Side-chain swaps in a minibinder against a Bacillaceae oxidoreductase

Target oxidoreductase sequence: MINFAIAGCGRVAAVHAEAIQQAQGAKLLAVCDTNEERLYSFAQNYGAVSAFVDFRAMINDPAIDVVNICTPNALHAEMAIQAMEKGKHVMIEKPMALSIRDADRIIETAKKHHVKATVVHQNRFNEAVQTTRKALEEGKFGKMAYGTANIRWRRGKEYYDQDAWRGTAAMKDGVLMNQCIHTIDLLIWLMGPVKSVMGKTATRTVDIEMEDIGTALLEFQDGSIGVVEGTGAIYPADLGASLNLFGENGTVCIGGNAANQIEKWRFSTSFHKEESKMVSDQSNLPDSVYGEGHKTIVTDFIRAIQTDTEPYVSLKDGKAAIQVILAIYESSKTGKAVDLGTKRDTKKNTLLSG

Starting minibinder, 84 residues: MTNKEKALKLFRIIMKKLGKTPTERSQEMFERLFPKNVKTEEDLERLIAYAVAYLAAYIPGLTRKQIKEVVEIVKEFWEKHLKN

The site on the target includes a largely nonpolar patch around P72, L75 and M79, stretches bearing D33, T34 and V53, a charged helix with R101, D102 and R105, and a loop containing A164, W165 and M171. All structures and binding outcomes here are predictions from modelled interfaces, not measurements. Each mutant carries one swap in the binder and is compared with the current lead, which at first is the starting design.

1. Q: Binder I67, in helix 4, rests against target A164. Would the I67T mutant be expected to bind less well than the current lead?

A: Yes, much weaker binding is predicted. T67 only grazes target A164 and T168. The smaller, more polar threonine probably covers this loop less well than isoleucine.

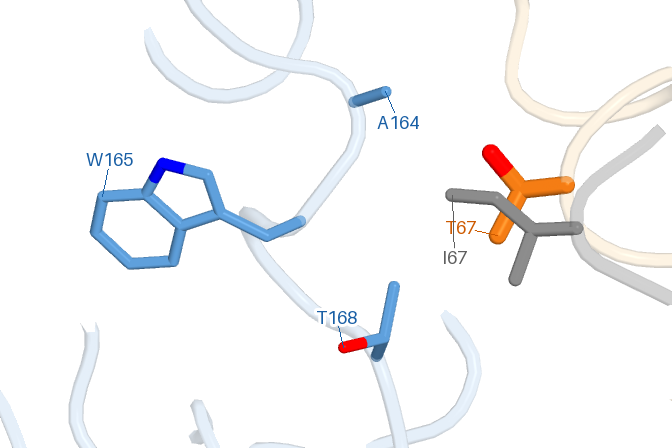
Binder swap I67T, with the old side chain in gray, the new one in orange, and target A164, W165 and T168 in blue. Only one of the repeated predictions is pictured each time, with dashes for its possible hydrogen bonds; the text counts only contacts that most of the models share.

2. Q: Binder D43, in helix 3, forms a salt bridge with target R101. Would D43S be a step backward?

A: Yes, predicted binding worsens sharply. S43 keeps no stable contact with the target. A short, neutral serine cannot replace the charge pair, which likely explains the loss.

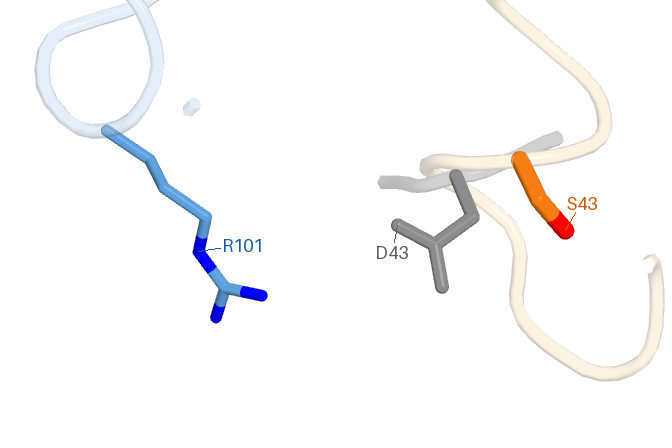
Binder swap D43S, shown with target R101.

3. Q: Binder E42 lies against target R101. What happens to binding when the binder carries E42Q?

A: Binding is predicted to deteriorate greatly. Q42 only brushes target S99 and R101. Glutamine is about the size of glutamate, so the missing negative charge near the arginine is the likely cause, although new salt bridges appear elsewhere.

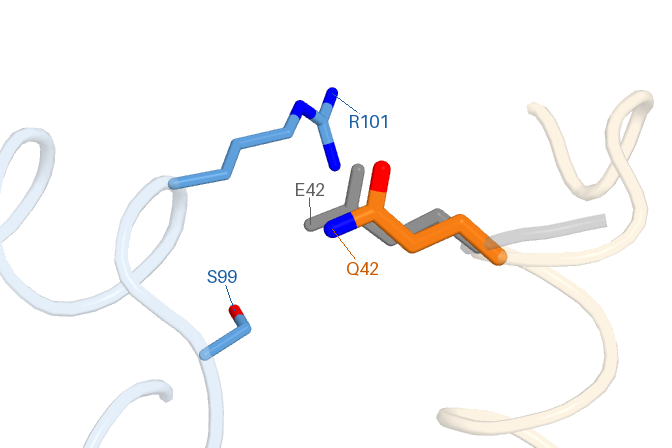
Binder swap E42Q, shown with target S99 and R101.

4. Q: Binder A53, in helix 3, sits against target L75 and M171. Would weaker binding be expected from A53D?

A: Yes, far weaker binding is predicted. The mutant cannot be placed reliably on the target, so its contacts are unknown. Burying a carboxylate among nonpolar side chains is plausibly too costly.

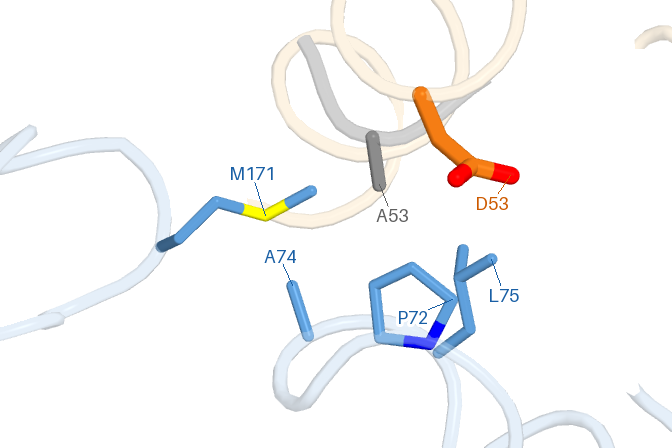
Binder swap A53D, shown with target P72, A74, L75 and M171.

5. Q: Binder A56, a turn further along helix 3, touches target W165. Would A56S set this binder back?

A: No, it is a large predicted step forward, and this mutant becomes the current lead. S56 still touches target W165. Elsewhere, binder A53 reaches target A74, binder A57 meets target P72, and binder R25 pairs with target E36. The binder may settle a little differently, but serine's own contacts do not explain the gain.

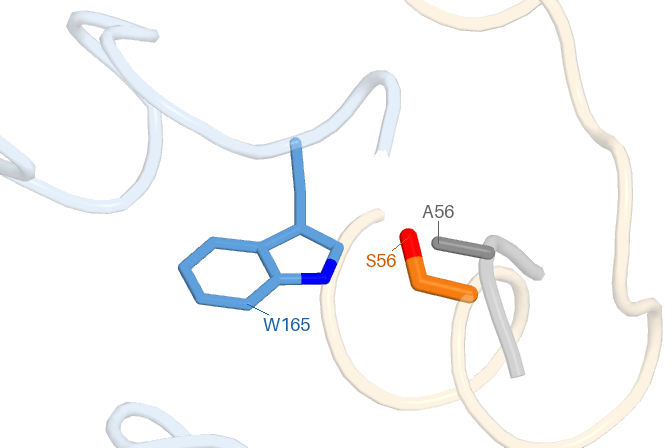
Binder swap A56S, shown with target W165.

6. Q: Binder A57, in helix 3, touches target P72 and makes a backbone hydrogen bond to target R38. What happens to binding with A57W?

A: Binding is predicted to improve, so A57W joins A56S in the current lead. W57 spreads across target G8, D33, T34, T71, P72, L75 and M79. It hydrogen-bonds to target D33 and makes backbone hydrogen bonds to target T34 and R38. The indole appears to fill space that alanine leaves empty, with a broad nonpolar face and an NH suited to the pocket's polar edge.

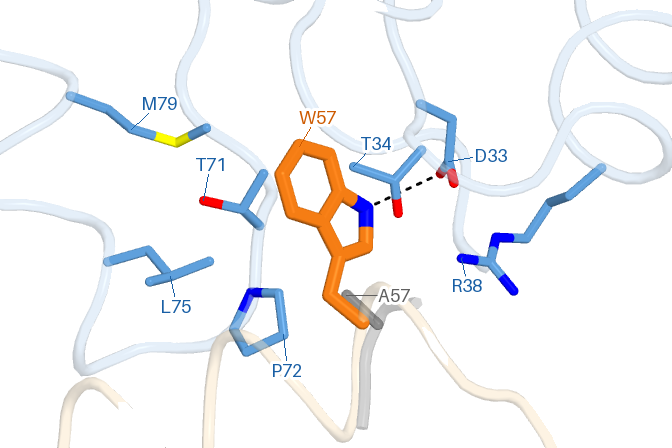
Binder swap A57W, shown with target D33, T34, R38, T71, P72, L75 and M79.

7. Q: Binder R25, in helix 2, has no lasting target contact in the current lead. Would the R25K mutant be expected to bind less well?

A: No, comparable binding is predicted, and the lead is unchanged. K25 touches target V53, while binder M29 shifts from target V53 to F55. The swap preserves the charge, and these small exchanges may cancel out.

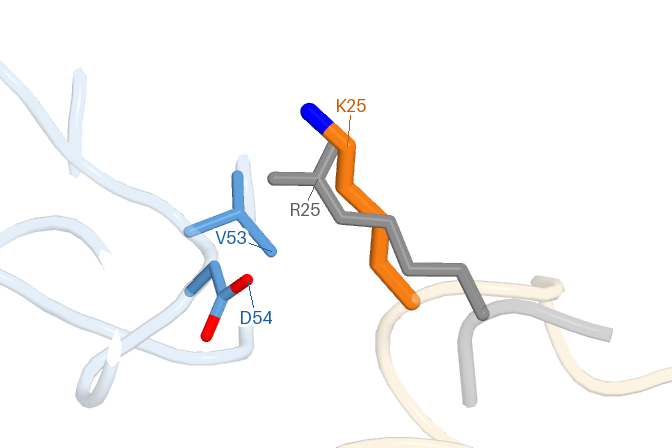
Binder swap R25K, shown with target V53 and D54.

8. Q: Binder Y58, in helix 3, makes only glancing contact with target T34. Would Y58H be a step backward?

A: No, the prediction is more like standing still, and the swap is not kept. H58 rests on target T34 and hydrogen-bonds to it, but binder W57 loses its backbone hydrogen bond to that residue. The new bond may simply replace the old.

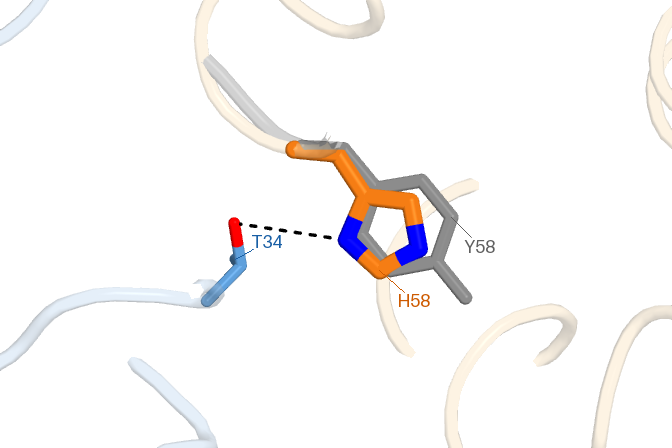
Binder swap Y58H, shown with target T34.

9. Q: Binder W57 occupies the pocket lined by target D33, T34, P72, L75 and their neighbors. What happens to binding with W57L?

A: Predicted binding deteriorates steeply. L57 touches only target P72, and binder M29 and A53 also lose contacts. Leucine is nonpolar but, like alanine, seems too small to span the pocket, and its side chain cannot donate a hydrogen bond.

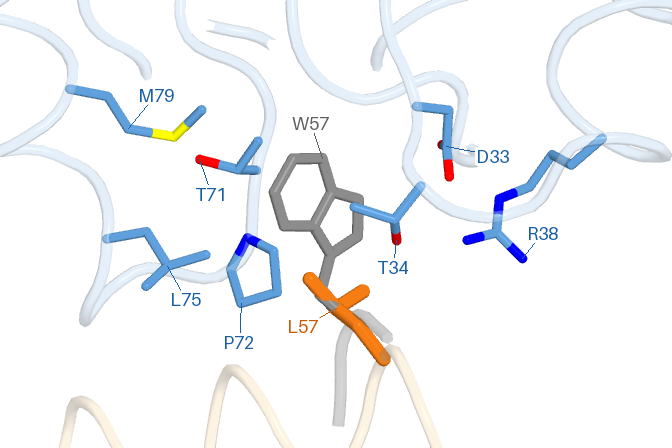
Binder swap W57L, shown with target D33, T34, R38, T71, P72, L75 and M79.

10. Q: Binder R46, in helix 3, forms a salt bridge with target D102 while lying near the positive target residues R101 and R105. Would weaker binding be expected from R46K?

A: No, similar binding is predicted, and the lead keeps R46. K46 lies against target D102, retains the salt bridge and remains near target R105. The mix of attraction and repulsion probably changes little.

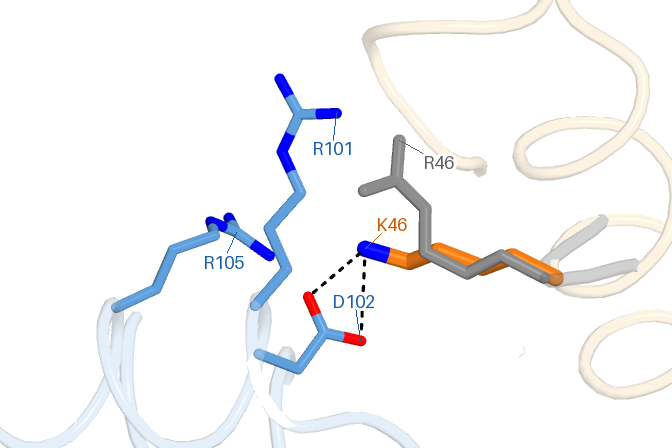
Binder swap R46K, shown with target R101, D102 and R105.

11. Q: R46M puts a neutral side chain where the binder's arginine meets target R101, D102 and R105. Would it be a step backward?

A: No, predicted binding holds about steady, and the lead stays. M46 leans on target L98. Losing the salt bridge may be offset by this nonpolar contact and by relief from repulsion.

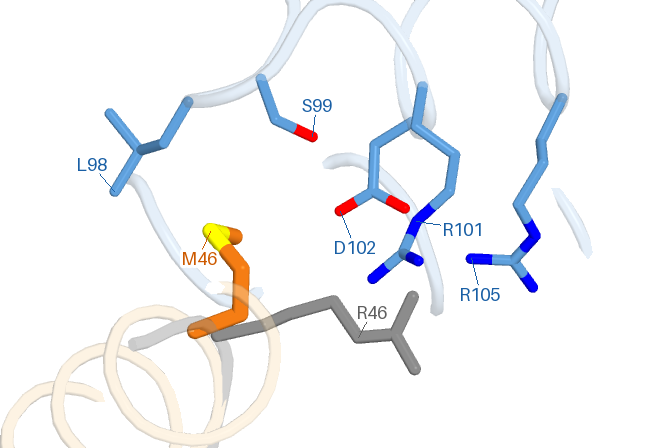
Binder swap R46M, shown with target L98, S99, R101, D102 and R105.

12. Q: Binder L33, in helix 2, nestles against target E78 and M79. What happens to binding with L33D?

A: Binding is predicted to deteriorate. D33 of the binder gains a salt bridge with target R56 and a hydrogen bond to target Q82, but gives up leucine's packing. Those polar contacts apparently do not repay the loss.

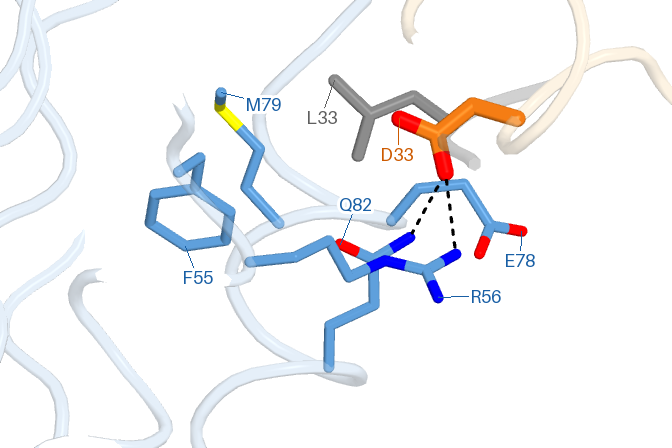
Binder swap L33D, shown with target F55, R56, E78, M79 and Q82.

13. Q: R46E reverses the charge of the binder residue that pairs with target D102 beside R101 and R105. Would this mutant be expected to bind less well than the current lead?

A: No, comparable binding is predicted, and R46 remains. E46 forms a salt bridge with target R101 and a hydrogen bond to target S99, but sits near the negative target D102. On this mixed patch, either charge seems to meet both attraction and repulsion.

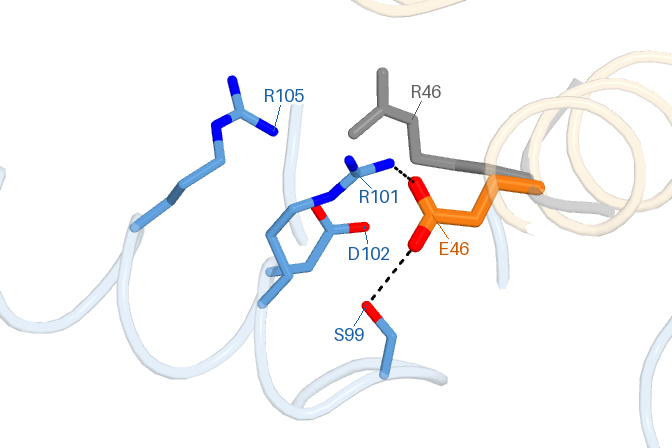
Binder swap R46E, shown with target S99, R101, D102 and R105.

14. Q: In the current lead, binder A53 contacts target A74, L75 and M171. Would A53W be a step backward?

A: Yes, modelled binding worsens greatly. W53 touches target P72, L75 and M171, while binder W57 loses its contact with target G8 and its hydrogen bond to target D33. The added bulk probably crowds the neighboring tryptophan out of its best position.

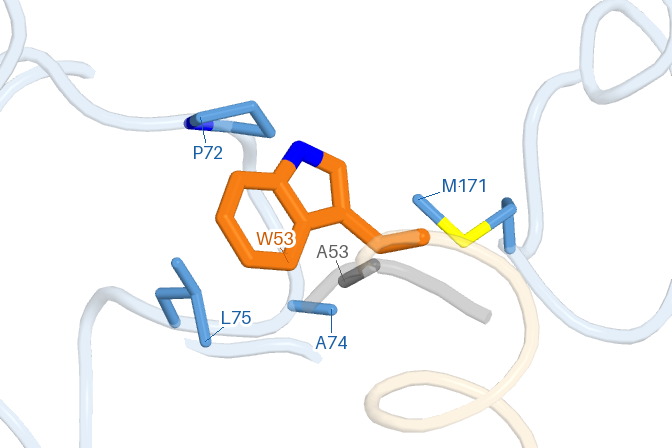
Binder swap A53W, shown with target P72, A74, L75 and M171.

15. Q: Binder L33 contacts target E78 and M79. What happens to binding when the binder carries L33V?

A: Binding is expected to deteriorate, and the lead keeps leucine. V33 touches target E78 but no longer M79. As with L33D, binder M29 loses target V53 and binder R32 loses its backbone hydrogen bond to target Q82. Together, these mutants suggest that the position needs reach as well as nonpolar character.

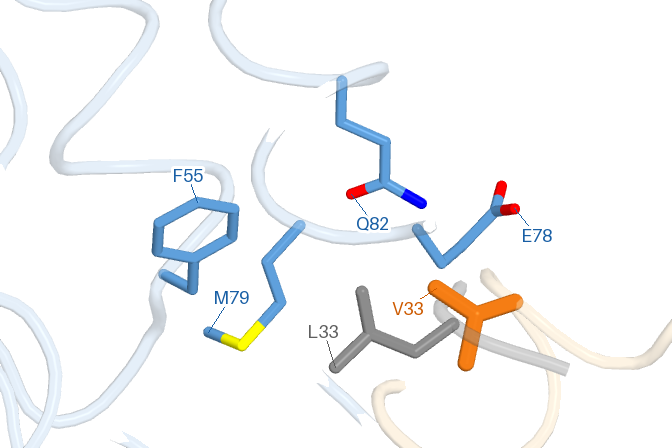
Binder swap L33V, shown with target F55, E78, M79 and Q82.

The best design overall is A56S/A57W, which has a confidently modelled interface and is predicted to bind far better than the start.

Its sequence: MTNKEKALKLFRIIMKKLGKTPTERSQEMFERLFPKNVKTEEDLERLIAYAVAYLSWYIPGLTRKQIKEVVEIVKEFWEKHLKN

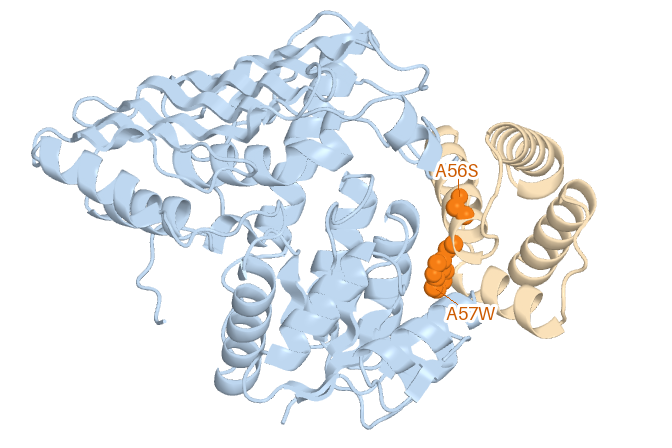
The whole final complex, with the target in pale blue, the binder in pale orange and the A56S/A57W side chains as orange spheres.

The predictions favor a binder whose helix 3 carries most of the interface. Position 57 does best with tryptophan, which reaches from target D33 to the nonpolar patch around P72 and L75. Position 56 favors serine over alanine beside target W165, for reasons the contacts leave open. Position 53 favors small, nonpolar alanine against target L75 and M171. Acidic side chains are preferred at 42 and 43, near target R101, though only binder D43 keeps a steady contact in the final model. On the flanking helices, the predictions favor leucine at 33 against target M79 and isoleucine at 67 against target A164.

Binder position 46 tolerates positive, neutral and negative side chains, and 25 and 58 accept the swaps tried. The changes predicted to weaken binding, and so the ones to avoid, are an acid or a bulky ring at 53, a smaller side chain at 57, loss of charge at 42 or 43, and shorter or more polar residues at 33 and 67.